# Sulfurtransferase TusA from Sulfobacillus: reading a nanobody interface

The nanobody in this design covers a patch of a Sulfobacillus sulfurtransferase of the TusA family, where a proline-rich loop runs into a helix and a second helix lies alongside. The patch mixes hydrophobic side chains with charged ones.

The target, which may be one domain of the protein: MQEIQASRILDAKGLPCPLPILKVKREITAIEVGEILAVWTTDPGSLNDFPAWARATGHEIVKADVGSAPYRFWLRRTH

The starting nanobody: QVQLVETGGGLVQPGGSLKLSCAASGSTSSISAMGWYRQAPGKQRELVATMNRGGHILSEDSVKGRFTISRDNAKNTVYLQMNSLKPEDTAVYYCNAFSLGRGFPEYWGQGTQVTVSS

Backbone model:
């Protein structure tokens, strides 16, 4: 069993686009490079936004649970 | 390319009020959210309040009930009504626009000083 340890959990449930991304942009700077931010969302737009944002910034989605809401993303800060 | 112009800052006594305005021009159809951040001396810039295209608001708890964000869509303008101002609200207030478009562009105004002192 793999358990990913997040340094910080960000609750973005109930927030419509683009608000979850705006919260992540701030919060990911509060963890160290190599550490993980866990993010919970409910807006289905996050399913496209988070992978696109990770690609655009170079941060890494190391795990995602997106079968049903709430959606969960584990983001590693890479820089 | 989006330009943001803030107005409305100034010096006010504790308990006073100010209303900030931010007008957006340029490629404004791409803006997904507009709002306000602030930065006090020696501190990091922090969110005050922002509003998405649908009118949903995200605001800092310390300003809830005192600050109200609103919008005039016809003018691409967002406002921040600041009431019951406290010395700890002293900061440079920056307008921000955020887009979900390619590159996730973010735009900032030059800032307007708000000073609350007796």
């Amino acid at each position: 069993m793999q358990e990913i340890q997040a340094s910080r959990i960000l609750d973005a449930k109930g927030l419509p686009c683009p608000l979850p991304i705006l919260k992540v942009k701030r919060e990911i700077t509060a963890i160290e490079v190599g550490e993980i931010l866990a993010v919970w969302t409910t807006d289905p737009g996050s399913l496209n936004d988070f992978p696109a944002w990770a690609r655009a910034t170079g941060h890494e989605i190391v795990k995602a649970d997106v079968g049903s809401a709430p959606y969960r993303f584990w983001l590693r800060r890479t820089h | 390319q989006v330009q943001l112009v803030e107005t409305g800052g100034g010096l006010v006594q504790p308990g006073g009020s100010l209303k900030l305005s931010c007008a957006a021009s340029g490629s404004t159809s791409s803006i997904s959210a507009m709002g306000w951040y602030r930065q006090a001396p020696g501190k990091q810039r922090e969110l005050v309040a922002t509003m998405n295209r649908g009118g949903h608001i995200l605001s800092e708890d310390s300003v809830k009930g005192r600050f109200t964000i609103s919008r005039d869509n016809a003018k691409n303008t967002v406002y921040l009504q600041m009431n019951s101002l406290k010395p700890e609200d002293t900061a440079v207030y920056y307008c921000n626009a955020f887009s979900l478009g390619r590159g996730f562009p973010e735009y900032w105004g030059q800032g307007t000083q708000v000073t609350v002192s007796s």

All structures here are predicted, and every verdict on binding is computed from them rather than measured. Numbering runs sequentially along each chain, without an antibody scheme.

The target's loop spans G14 to P18. The first helix presents L19, I21, L22, K23, K25 and R26, and the second D49, A52, W53 and A56. Each mutant is compared with the reference, the best design so far.

## T50W/N52M

In the binder's CDR2, T50 grazes target L19 and L22, while N52 hydrogen-bonds to the backbone of target C17. Does T50W/N52M reduce predicted affinity?

Yes, sharply, and no reliable pose emerges. Methionine cannot reproduce the hydrogen bond, and tryptophan may be too large. Either could be responsible.

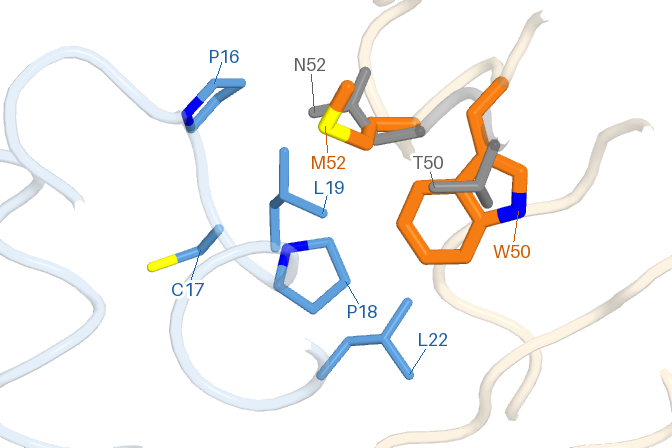
T50W/N52M near target P16 to L19 and L22, with old side chains gray, new ones orange and target residues blue. Only one of the repeated predictions is pictured each time, with dashes for its possible hydrogen bonds; some don't hold up in repeat predictions, and the text doesn't count them.

## T28I/N52S

Binder T28, in CDR1, has no lasting contact with the target, and N52 bonds to target C17. Is T28I/N52S good or bad for binding?

Bad, the prediction says. I28 also stays clear of the target, while S52 only brushes P18 and L19. Binder F104 picks up target I21, but the C17 bond is gone, probably because serine is too short.

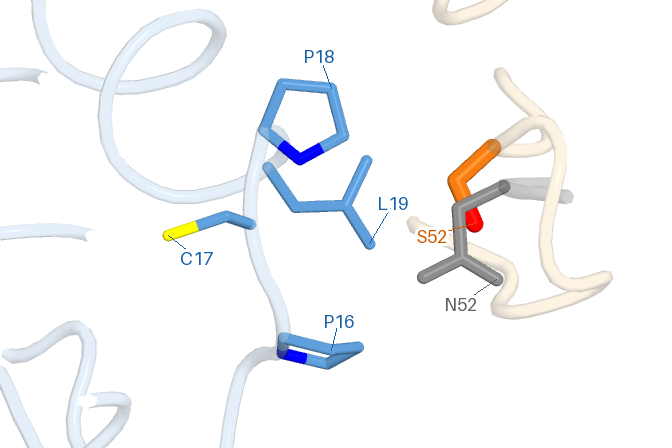
N52S beside target P16, C17, P18 and L19.

## N52F/L58W

Along with N52 and its backbone bond, CDR2 supplies L58, which rests against target L19 and K23. Would N52F/L58W hurt how the binder sticks?

Yes, it is predicted to hurt badly, leaving the pose uncertain. Phenylalanine has no hydrogen-bonding group, and two new aromatics may crowd the place where the target's loop meets its helix.

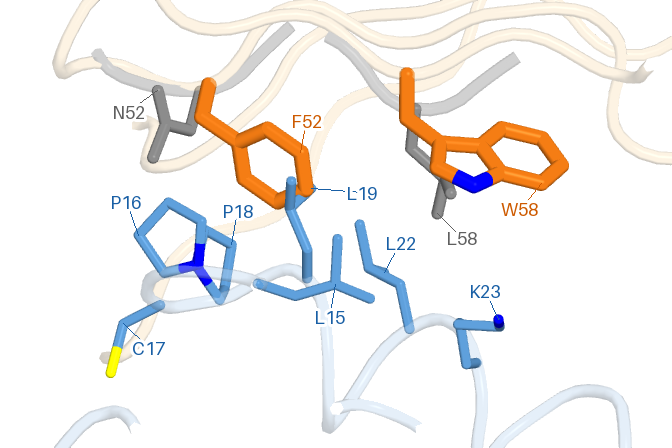
N52F/L58W laid onto the reference pose, near target L15 to L19, L22 and K23.

## L58F/F98W

Binder L58 lies on target L19 and K23, and F98 in CDR3 nestles among P18, I21, L22 and K25. If the reference acquires L58F/F98W, which way does binding move?

Most likely far downward, with no dependable pose. Both substitutions add bulk to existing contacts, so a lack of room is plausible at either site.

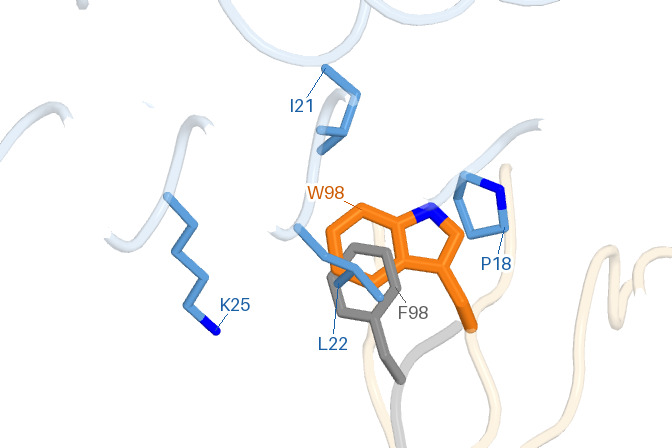
F98W among target P18, I21, L22 and K25.

## H56Q/L100M

The binder's H56, in CDR2, touches target P16, and its L100, in CDR3, touches P18. Does binding survive H56Q/L100M intact?

Yes, and it is predicted to improve, making this mutant the reference. Q56 keeps the P16 contact, M100 reaches C17 and D49 as well as P18, and binder E60 gains a salt bridge to target R26. Methionine's flexibility may suit this pose, though the gain cannot be assigned to one substitution.

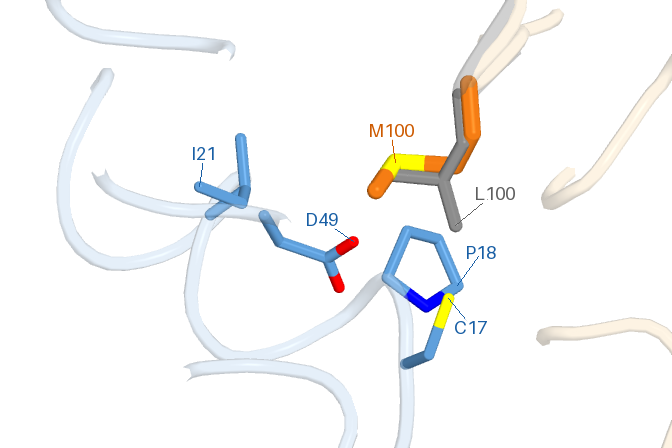
L100M near target C17, P18, I21 and D49.

## N52D/L58R

Binder N52 still bonds to target C17, and L58 still meets L19 and K23. Does N52D/L58R weaken or strengthen the association?

It weakens it greatly in the model, and no convincing pose remains. Aspartate resembles asparagine in shape but lacks the amide group that can donate a hydrogen bond. Arginine may also be repelled by the target's K23 and R26.

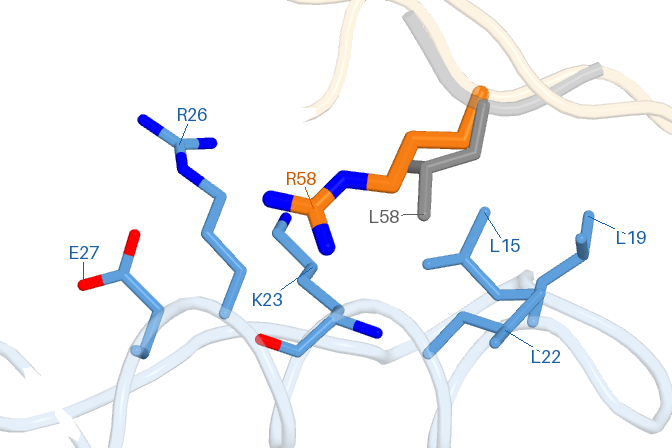
L58R laid onto the reference pose, near target L19, L22, K23, R26 and E27.

## A33P/L58E

In CDR1, binder A33 sits against target P18, while L58 covers L19 and K23. Does A33P/L58E reduce the binder's affinity?

Yes, the predicted drop is large, and the pose is unresolved. Glutamate could in principle pair with K23, but it is a poor partner for hydrophobic L19. Proline may separately distort the binder's backbone.

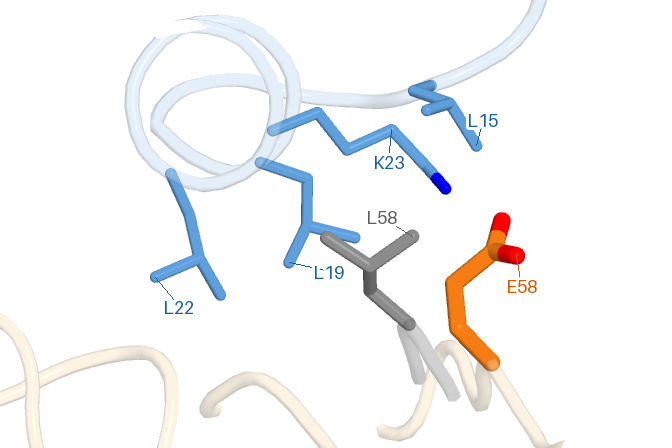
L58E near target L15, L19, L22 and K23.

## S32A/Q56Y

Binder S32, in CDR1, contacts target P18, and Q56 contacts P16. Good or bad for binding: S32A/Q56Y?

Good, by prediction, and this becomes the reference. A32 stays on P18, while Y56 spreads across L15, P16 and L19. A broad ring and a less polar CDR1 residue both plausibly suit this hydrophobic stretch.

Target R26 also changes partners. It loses binder E60, but gains a salt bridge from E106 and both packing and a hydrogen bond from framework Y37. Binder L58 eases away from K23.

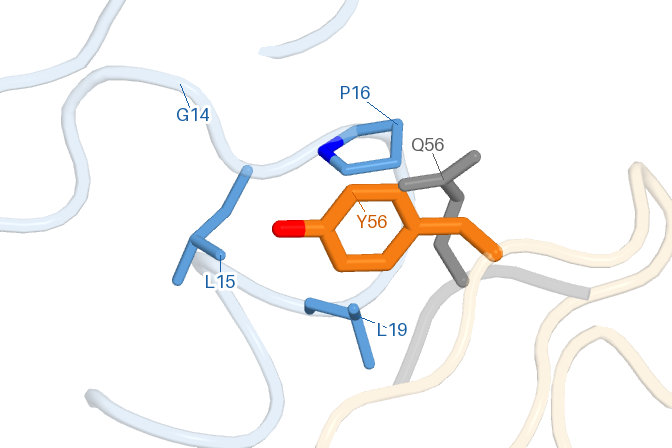
Q56Y beside target G14, L15, P16 and L19.

## Y56M/F104L

Binder Y56 covers target L15, P16 and L19, and F104 in CDR3 lies against I21, A52, W53 and A56. Would Y56M/F104L hurt binding?

Yes, it is expected to hurt a great deal. The pose shifts, M56 retains only P16, and binder E106 loses its salt bridge to K25. L104 still meets target I21, W53 and A56, adding T57 and a backbone hydrogen bond to K25. The lost rings may have held the binder in register.

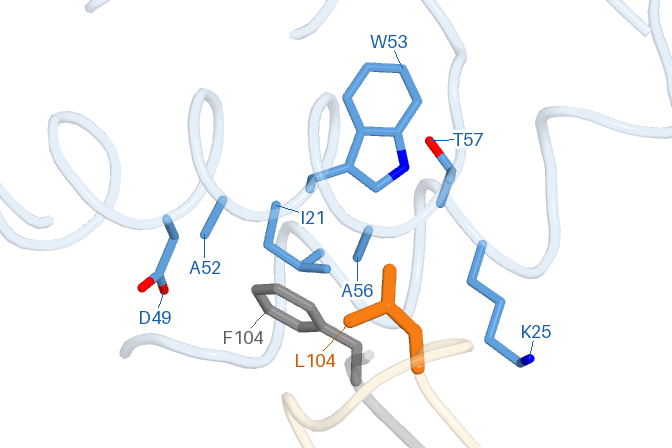
F104L near target I21, K25, A52, W53, A56 and T57.

## N96E/E106Q

In CDR3, N96 just brushes target R26, while E106 forms salt bridges with K25 and R26. Where would N96E/E106Q send binding?

Downward, most likely. Q106 touches K25 without pairing charges, E96 merely grazes L22, and binder Y37 loses its hold on R26. The new glutamate seems poorly placed to replace the old one.

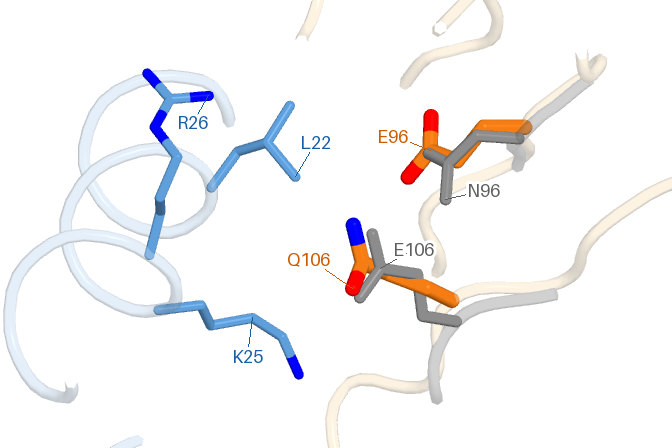
N96E/E106Q near target L22, K25 and R26.

## L58M/N96L

Binder L58 now only skims target L19 and K23, as N96 does R26. Does binding come through L58M/N96L intact?

No, it is predicted to weaken severely. Yet M58 packs against L15, L19 and K23, L96 meets L22, and binder F104 gains a backbone hydrogen bond to K25. These contacts do not explain the loss, a reminder that more touching need not mean a better design.

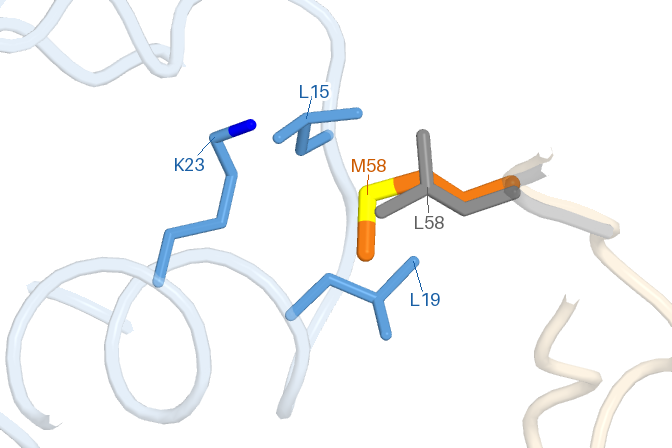
L58M beside target L15, L19 and K23.

## L58A/F104L

Binder L58 rests lightly on target L19 and K23, and F104 contacts I21, A52, W53 and A56. Does L58A/F104L weaken or strengthen the association?

The modelled association is far weaker, with no trustworthy pose. Both side chains shrink, perhaps leaving gaps against the two helices.

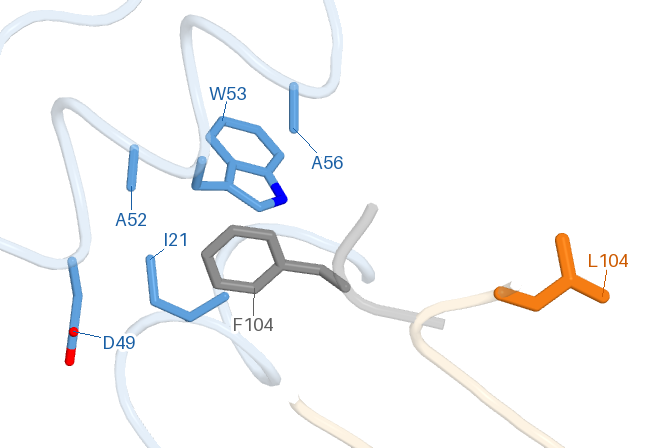
F104L laid onto the reference pose, near target I21, D49, A52, W53 and A56.

## N52D/M100L

Binder N52 bonds to the backbone of target C17, while M100 touches C17, P18 and D49. Does N52D/M100L lower affinity?

Yes, steeply in the prediction, which settles on no clear pose. Leucine at 100 allowed a pose in the starting design, so suspicion falls mainly on aspartate and its missing hydrogen-bond donor.

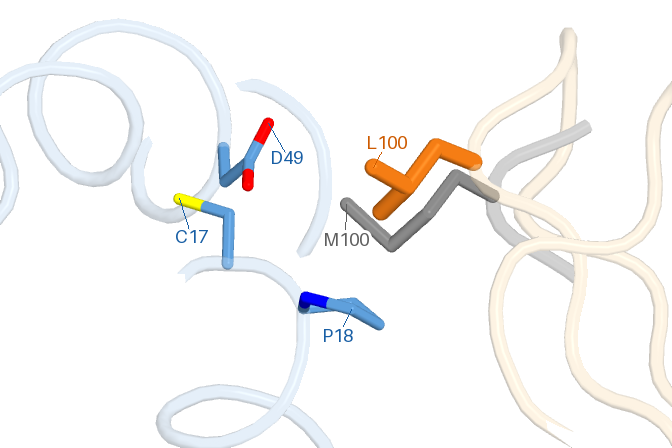
M100L near target C17, P18 and D49.

## S99T/M100L

In CDR3, S99 makes no consistent target contact, and M100 lies against C17, P18 and D49. Is S99T/M100L good or bad for binding?

Good, according to the model, and it becomes the reference. Neither T99 nor L100 steadily touches the target. Instead, binder R102 reaches target A56, L58 regains K23, and F104 gains a backbone hydrogen bond to K25 while leaving A52.

The effect seems indirect, perhaps because branched threonine reshapes the loop. The contacts made by M100 appear dispensable.

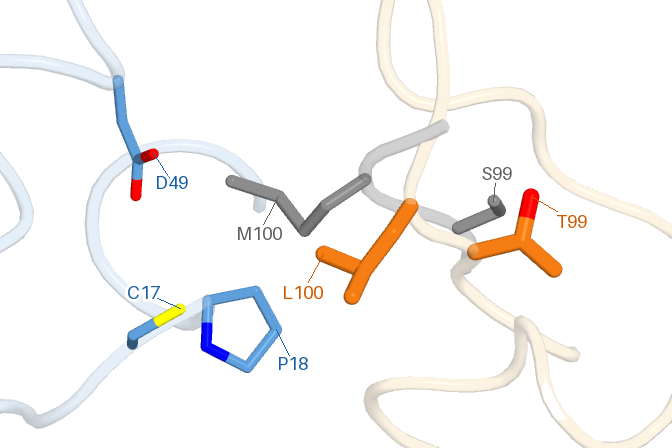
S99T/M100L near target C17, P18 and D49.

## N52F/F104I

Binder N52 holds target C17, and F104 now lies on I21, D49 and W53, its backbone bonded to K25. Would N52F/F104I hurt how the binder sticks?

Yes, the predicted harm is large, and no firm pose is found. Position 52 loses its amide, and isoleucine may fit against W53 less well than a flat ring does.

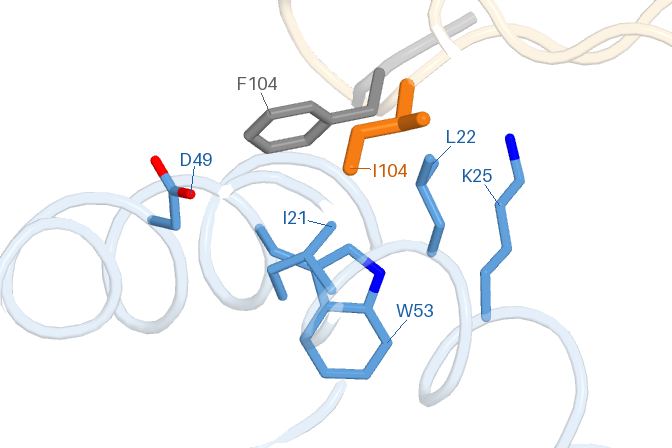
F104I near target I21, L22, K25, D49 and W53.

## N52D/T99V

Binder N52 bonds to target C17, while T99 has no regular contact. If the reference takes on N52D/T99V, which direction does binding move?

Most likely far downward, again without a reliable pose. Valine keeps threonine's shape, so aspartate is the likelier cause, although the lost hydroxyl could matter within the loop.

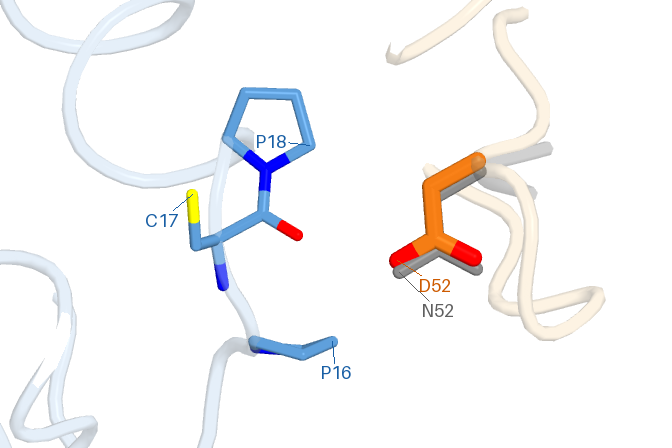
N52D beside target P16, C17 and P18.

## The resulting design

The best design overall is the reference reached with S99T/M100L. It differs from the start by S32A/H56Y/S99T, with position 100 back at leucine. Its predicted binding is far better than the start's, and its interface is modelled with confidence.

Its sequence: QVQLVETGGGLVQPGGSLKLSCAASGSTSSIAAMGWYRQAPGKQRELVATMNRGGYILSEDSVKGRFTISRDNAKNTVYLQMNSLKPEDTAVYYCNAFTLGRGFPEYWGQGTQVTVSS

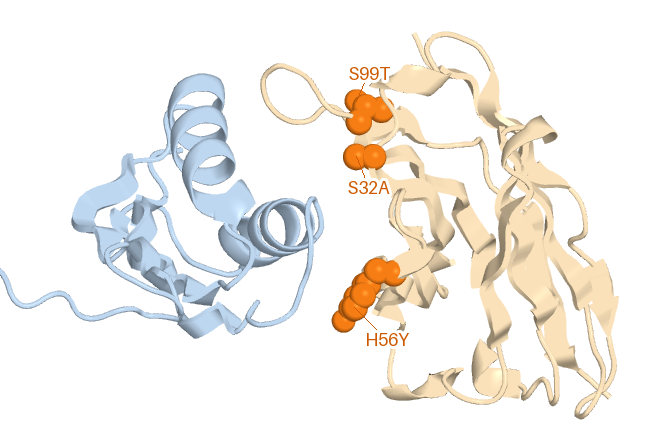
The final complex, with the target pale blue, the binder pale orange and side chains that differ from the start as orange spheres.

## What this target wants

At the target's loop, the predictions favor asparagine at binder position 52, bonded to the C17 backbone. Every mutant that replaces it fares worse. They also favor small residues at binder 32 and 33 against P18, and tyrosine at 56 across L15, P16 and L19.

On the helices, they favor the binder's L58 against L19 and K23, F98 against I21 and L22, and F104 beside W53. The target's basic K25 and R26 suit an acid at binder 106, with Y37 supporting R26. Threonine at binder 99 may help indirectly.

The predictions argue against replacing binder N52 or L58, enlarging F98, trading the rings at 56 and 104 for nonaromatic chains, or neutralizing E106. Because every substitution arrives with a partner, these position-by-position preferences remain inferences.